# Variants of a minibinder against a Frigoribacterium PqqD family protein

The target was a PqqD family protein from Frigoribacterium.

Target sequence: MTDGEGTGRGPGEGRVAPAAGGPGAPGGRGAPTVDGRLVVRVSPRVAVARDGDALVVAQLDRSALRRLEGTAAELWARLDGVAAVDDLVDASLADHPGADPAAVREQVAAFVDQLLAEGLVERAERA

Starting minibinder: LNFGIIDLIDYLKRLLKSKSKKSRKRAKRYIRRFKKAFEEVGKGKEETKEIIRQLEELEKEAQ

Structure prediction before any mutation:
Amino acid sequence: MTDGEGTGRGPGEGRVAPAAGGPGAPGGRGAPTVDGRLVVRVSPRVAVARDGDALVVAQLDRSALRRLEGTAAELWARLDGVAAVDDLVDASLADHPGADPAAVREQVAAFVDQLLAEGLVERAERA
Amino acid sequence: LNFGIIDLIDYLKRLLKSKSKKSRKRAKRYIRRFKKAFEEVGKGKEETKEIIRQLEELEKEAQ
């Protein structure tokens, strides 16, 4: 009886707790995801100026002064107190064929969350 | 998707450093427009006083 099997342990120790979040988004720990049913509208305290295809927006009660380009400018017109976040995601997917639906949802949610945090939009009641 | 949401003060600083006189003139026009808007509608807030001060500083740099 030869028992020559030593206890082999790989060098890859698991002492470090895996803090990996969901796939493709390792940041943003503890931040709540925006509800897809959320409806927002541009705040009445925001001034808007068009600059070609871009928008310049200013929250006049705060220090949020932003230039919106690309997809941000495209979605701004839909922040009308009627479209929910899910509708914004659907519109973005329709406008960007081949985009990953999960990634688009995360990006739209982060965008709306930023606008809420800066007071550029406000929650709207559902009809 | 590339969301373009940019700090306008930083954008205006870039335009003021541009070699293009057209870009610098555009920046001066935006500075005046938004300073006026904050003075007319946003007055009485400490946050708006700081943004007005930043716009005034940019205005001086543009001379």

All structures and binding effects were computed rather than measured.

## 1. Position 8

The first mutation was L to G at binder position 8, where leucine had touched target V56, L65 and R66. Predictions placed this variant far above the starting design, making it the running best. Glycine kept the backbone hydrogen bond with target L65, and binder Y11 gained a hydrogen bond to target D51. Removing the side chain probably relieved crowding.

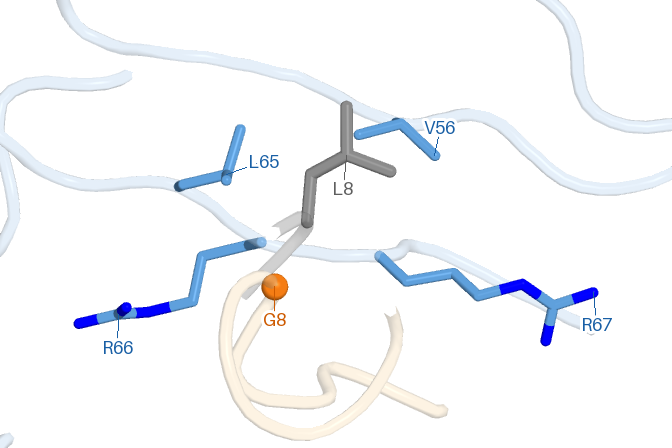
L to G at position 8, with the old residue gray, the new one orange and target V56, L65, R66 and R67 blue. Each close-up shows one of several predicted models, with close polar atoms joined by dashes; a bond that most other predictions lack is treated as absent in the text.

## 2. Positions 5, 45 and 47

This variant combined I to A at position 5, K to F at 45 and E to I at 47. Isoleucine had contacted target R66, L68, F111 and Q114, lysine had paired with D61, and the glutamate's backbone had bonded to S63. Predicted binding worsened sharply. No reliable placement emerged; lost nonpolar packing and a lost salt bridge were both plausible causes.

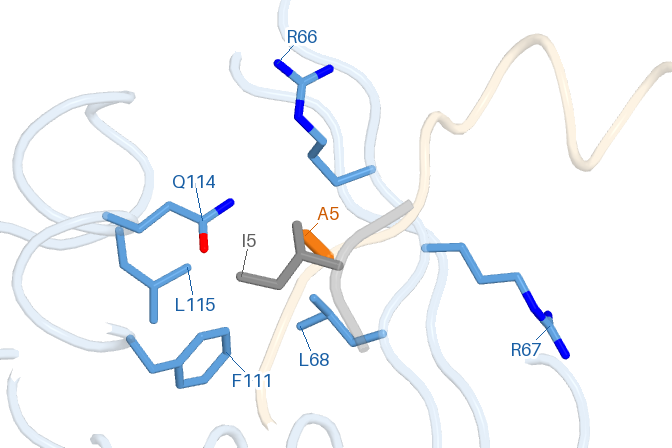
I to A at position 5, beside target R66, L68, F111 and Q114.

## 3. Positions 6, 8, 37 and 38

The mutations were I to P at position 6, G to L at 8, A to L at 37 and F to L at 38. The first two sites had made backbone bonds with target R67 and L65, respectively; both others had touched L60. The variant was predicted to be severely impaired, and its position on the target was uncertain. Proline, lacking an amide hydrogen, may have disrupted strand pairing, compounding the return of leucine at 8.

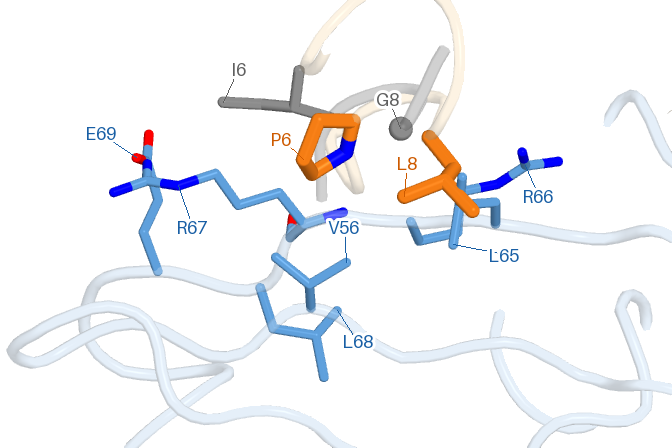
I to P at position 6 and G to L at 8, overlaid on the earlier pose near target V56, L65 and R67.

## 4. Positions 38, 47 and 48

F to Y at position 38 accompanied E to D at 47 and T to S at 48. Phenylalanine had rested against target A58, L60 and S63, the glutamate's backbone had bonded to S63, and threonine had grazed L60 and S63. Binding was predicted to stay about the same, so the variant was set aside. Tyrosine bonded to the backbone of target Q59 and R62, but binder K45 lost its salt bridge with target D61, perhaps offsetting the gain.

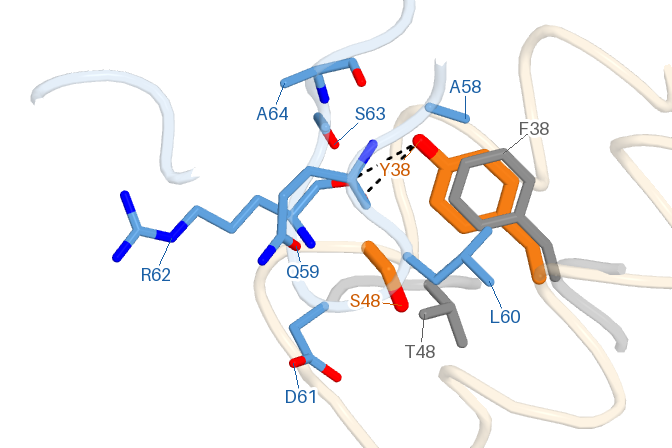
F to Y at position 38 and T to S at 48, along target A58 through A64.

## 5. Positions 9, 26 and 47

Next came I to E at position 9, R to M at 26 and E to Q at 47. The original residues had engaged target L65, D51 and S63, respectively. Modelled binding was much weaker than for the running best. Glutamine preserved its backbone bond, but packing on target L65 and the salt bridge to D51 faded, suggesting that the other two mutations were the costlier ones.

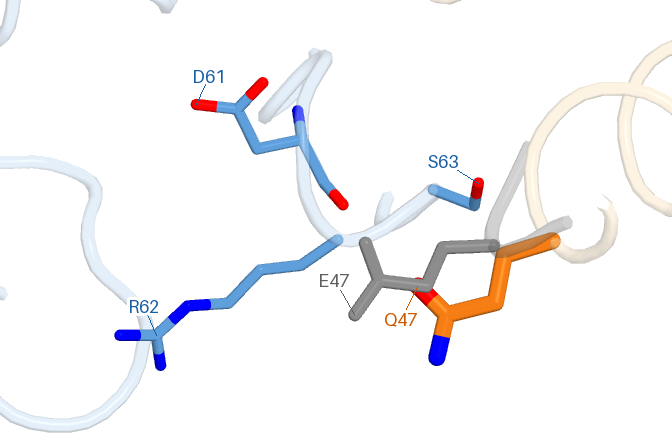
E to Q at position 47, near target D61, R62 and S63.

## 6. Position 12

L to D at position 12 replaced a leucine that had only brushed target L65. The calculation placed it below the running best. Aspartate found no lasting partner, and binder Y11 and Y30 lost their hydrogen bonds to target D51. The leucine may have supported the helices carrying those tyrosines.

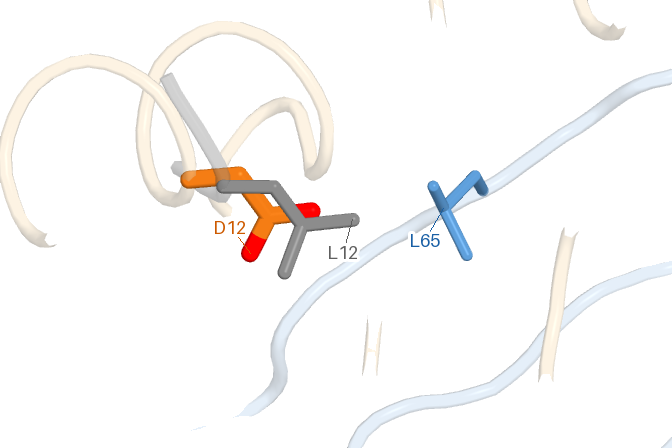
L to D at position 12, with target L65.

## 7. Positions 6, 41 and 51

This variant carried I to T at position 6, V to Y at 41 and I to K at 51. The old side chains had touched target E69, L60 and S63, respectively. Predicted binding improved, and all three mutations were kept. Lysine bonded to the backbone of target S63, the tyrosine's backbone bonded to target R45, and binder E47 gained a salt bridge with target R62. These polar contacts probably helped, although no mutation was isolated.

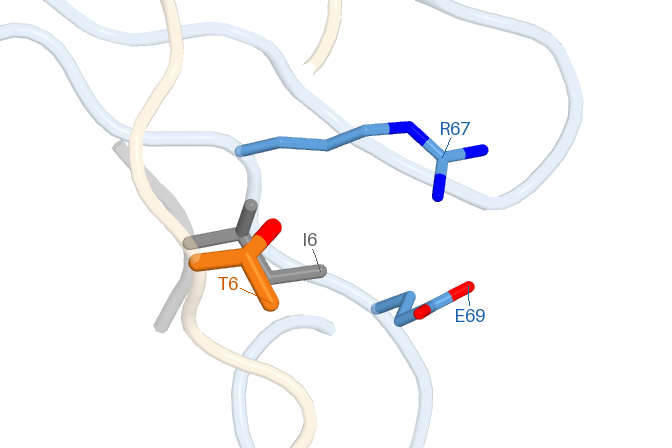
I to T at position 6, beside target R67 and E69.

## 8. Position 47

E to D at position 47 shortened the side chain paired with target R62. The variant was computed to bind less well. Aspartate still touched that arginine but lost the salt bridge, apparently for lack of reach. The same mutation had been tolerated in variant 4, whose parent lacked this bridge.

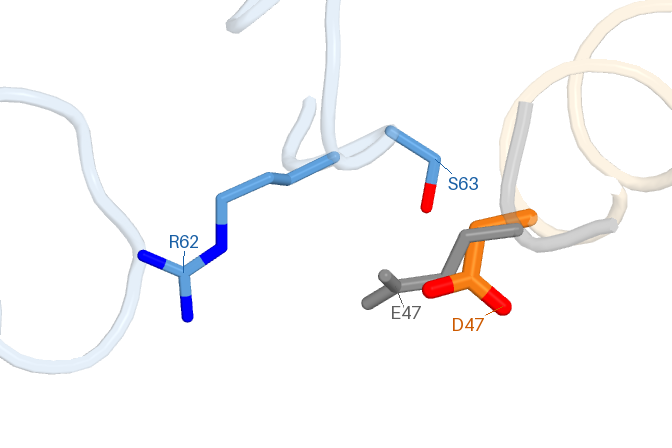
E to D at position 47, with target R62 and S63.

## 9. Positions 3, 33, 42 and 45

F to L at position 3 joined R to K at 33, G to L at 42 and K to Y at 45. Phenylalanine had nestled among target T71, A72, L75, Q107, V108 and F111, and arginine had engaged V48 and A49; the others were peripheral. The combination was predicted to weaken binding greatly. Binder L3 missed target L75 and V108, and the salt bridge to target R62 disappeared. An underfilled pocket was probably part of the cost.

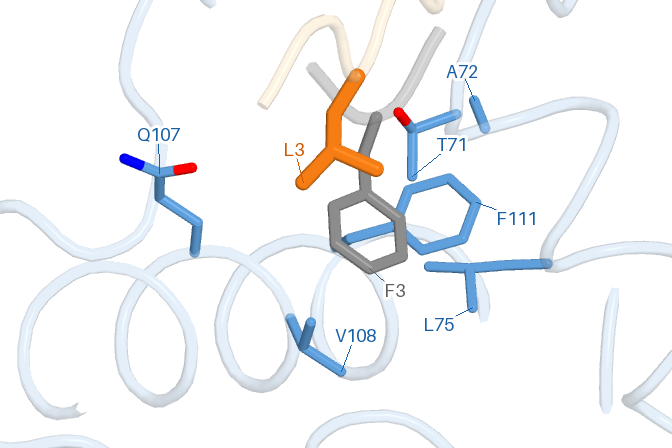
F to L at position 3, with the old binder overlaid on the new pose near target L75, V108 and F111.

## 10. Positions 30, 34 and 55

The mutations were Y to F at position 30, F to E at 34 and L to Y at 55. Tyrosine had bonded to target R50 and D51, phenylalanine had covered A47, A49, V56, A58 and L65, and leucine had skimmed L65. Expected binding was far weaker than for the running best, with no dependable bound arrangement. Placing a charge on a nonpolar patch and deleting a bonding hydroxyl were both likely penalties.

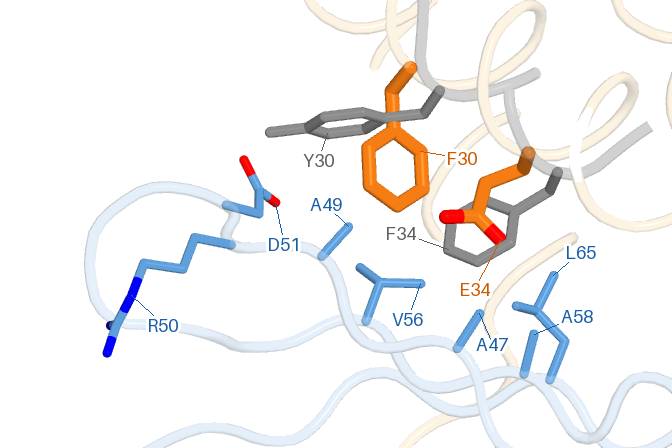
F to E at position 34 and Y to F at 30, near target A49, D51, V56 and L65.

## 11. Positions 26, 30 and 43

R to V at position 26 came with Y to Q at 30 and K to W at 43. Arginine and tyrosine had both bonded to target D51, while lysine had no regular partner. Predictions put the variant far below the running best. Neither valine nor glutamine maintained those bonds, and tryptophan added no stable contact, suggesting that the network around target D51 mattered.

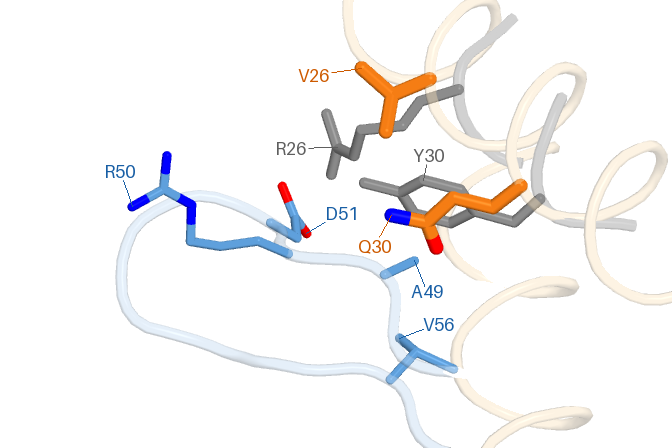
Y to Q at position 30 and R to V at 26, with target A49, R50, D51 and V56.

## 12. Positions 4, 6, 38 and 45

This variant combined G to P at position 4, T to V at 6, F to Y at 38 and K to N at 45. Glycine and threonine had made backbone bonds with target E69 and R67, phenylalanine had touched A58 and L60, and lysine had grazed D61. Computed binding improved, giving a new running best. Proline and valine kept the backbone bonds and leaned against target E69, while tyrosine and asparagine bonded to the backbone of Q59 and D61. The benefit may have been shared, since the same tyrosine had brought no net gain in variant 4.

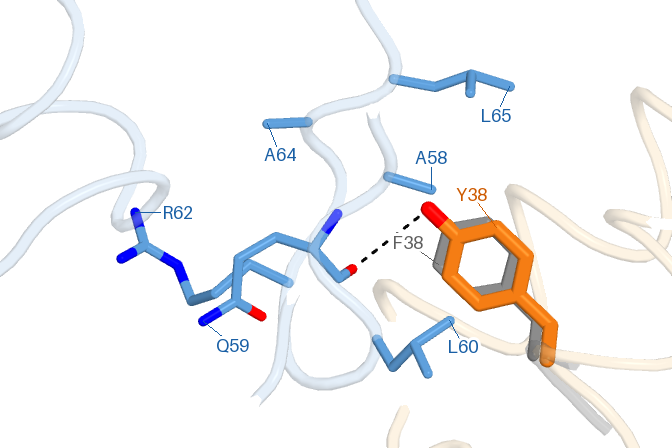
F to Y at position 38, beside target A58, Q59 and L60.

## 13. Positions 2, 11 and 55

N to Y at position 2 accompanied Y to R at 11 and L to K at 55. The asparagine's backbone had bonded to target T71, tyrosine had bridged D51 and R67, and leucine had lightly touched L65. Predicted binding was badly impaired, and no convincing complex emerged. Repulsion between the new arginine and target R67 was one possible cause.

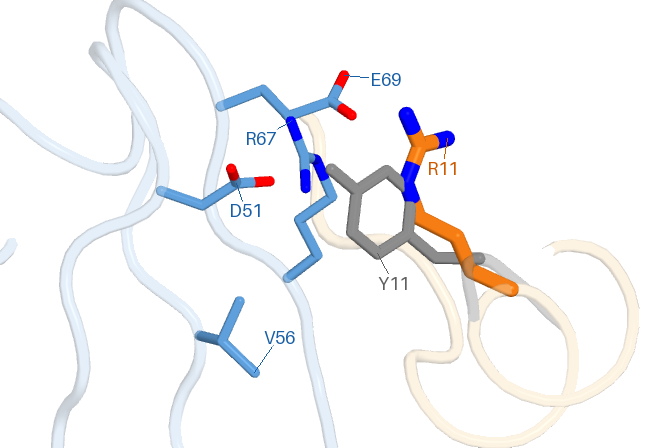
Y to R at position 11, with target D51, V56, R67 and E69.

## 14. Positions 4, 6, 43 and 47

The mutations were P to G at position 4, V to K at 6, K to E at 43 and E to K at 47. Proline and valine had touched target E69, lysine had engaged L60 and D61, and glutamate had bonded to R62 and S63. Together they were predicted to weaken binding. Binder K6 gained a salt bridge with target E69, but the bridge to target R62 vanished and binder E43 sat near target D61. These unfavorable charge changes probably outweighed the new pair.

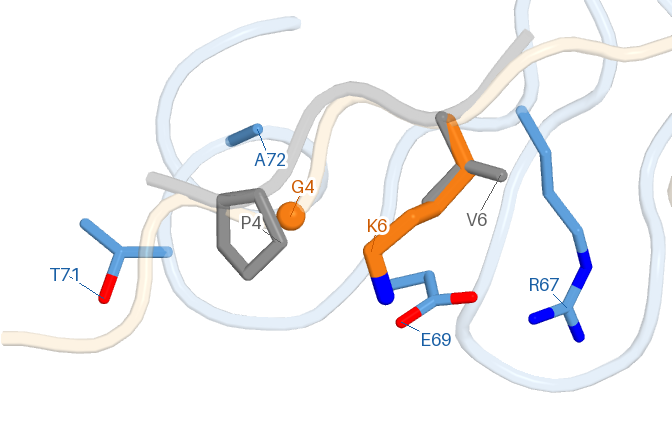
P to G at position 4 and V to K at 6, near target R67, E69 and T71.

## 15. Position 1

L to F at position 1 enlarged a residue lying against target T71, H96 and V104. Modelled binding was about the same as for the running best, which was retained. Phenylalanine contacted target H96, A99, V104 and Q107, apparently trading one adequate fit for another.

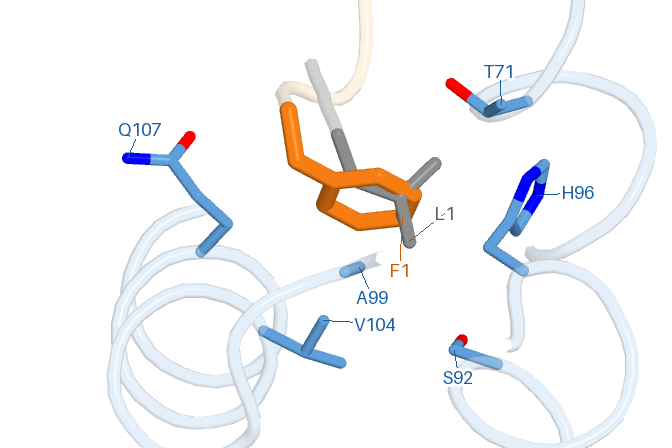
L to F at position 1, among target H96, A99, V104 and Q107.

## 16. Position 8

G to E at position 8 added a charged side chain where the backbone had bonded to target L65. The calculation placed it far below the running best. The binder shifted, losing that bond and its contacts from positions 4 and 6 to target E69. As with leucine, the site seemed to offer too little room.

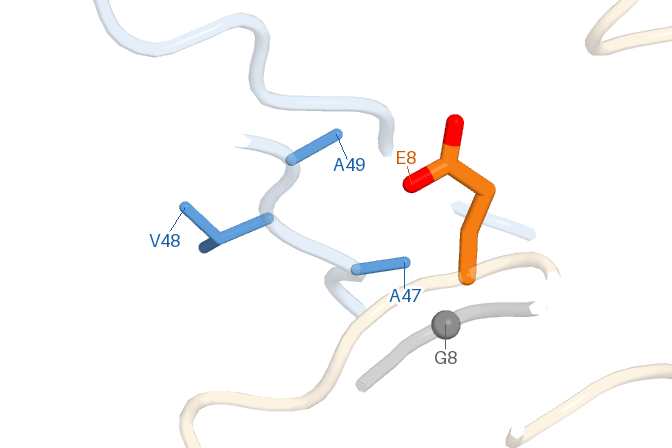
G to E at position 8, with the old binder overlaid on the new pose near target A47, V48 and A49.

## 17. Positions 3, 7, 43 and 47

F to L at position 3 joined D to A at 7, K to R at 43 and E to A at 47. Phenylalanine had filled the pocket containing target V108, lysine had engaged L60 and D61, and the acids had paired with R66 and R62. Predicted binding worsened. Arginine preserved the lysine's contacts, but leucine fell short of target V108 and both salt bridges disappeared. Any of these losses could have contributed.

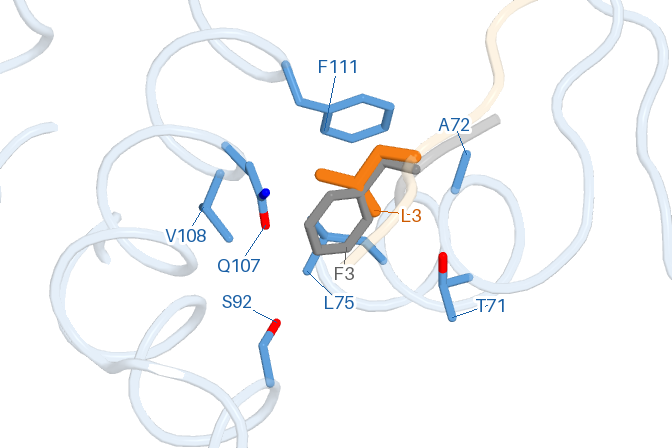
F to L at position 3, among target L75, Q107, V108 and F111.

## What the predictions favored

The best design was variant 12, which also inherited mutations from variants 1 and 7. It was predicted to bind far better than the start, with a confidently modelled interface.

Final sequence: LNFPIVDGIDYLKRLLKSKSKKSRKRAKRYIRRFKKAYEEYGKGNEETKEKIRQLEELEKEAQ

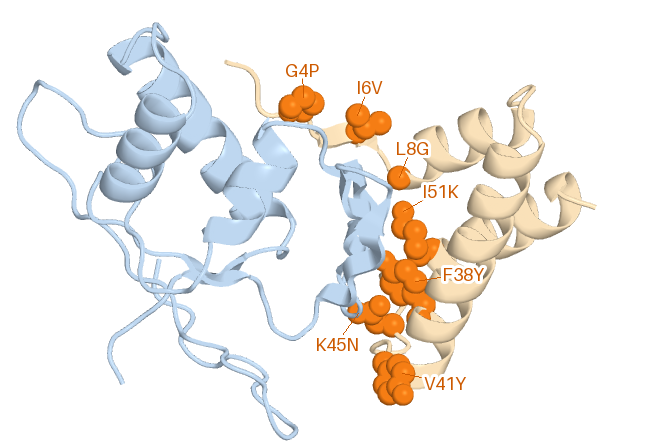
The final complex, with the target pale blue, the binder pale orange and side chains differing from the start as orange spheres.

The predictions favored nonpolar anchors on the binder: F3 between the target's helices, I5 against target L68 and F111, and F34 on the strand surface around target V56. Between them, binder positions 4, 6 and 8 paired with the target's backbone. Glycine at 8 was the only gain traced to a single mutation, while position 1 accepted leucine or phenylalanine.

Polar preferences, mostly inferred from combined mutations, surrounded these anchors. Binder Y11, R26 and Y30 supplied donors and positive charge to target D51. Binder D7 and E47 paired with target R66 and R62, the latter apparently requiring glutamate's length. Binder Y38, N45 and K51 offered hydrogen bonds to the target backbone from Q59 to S63.

The predictions disfavored bulk at binder position 8 and aspartate at 12. They also went against combinations that shrank the anchors, put proline at 6, placed acids at 9 or 34, or removed partners of target D51 and R62.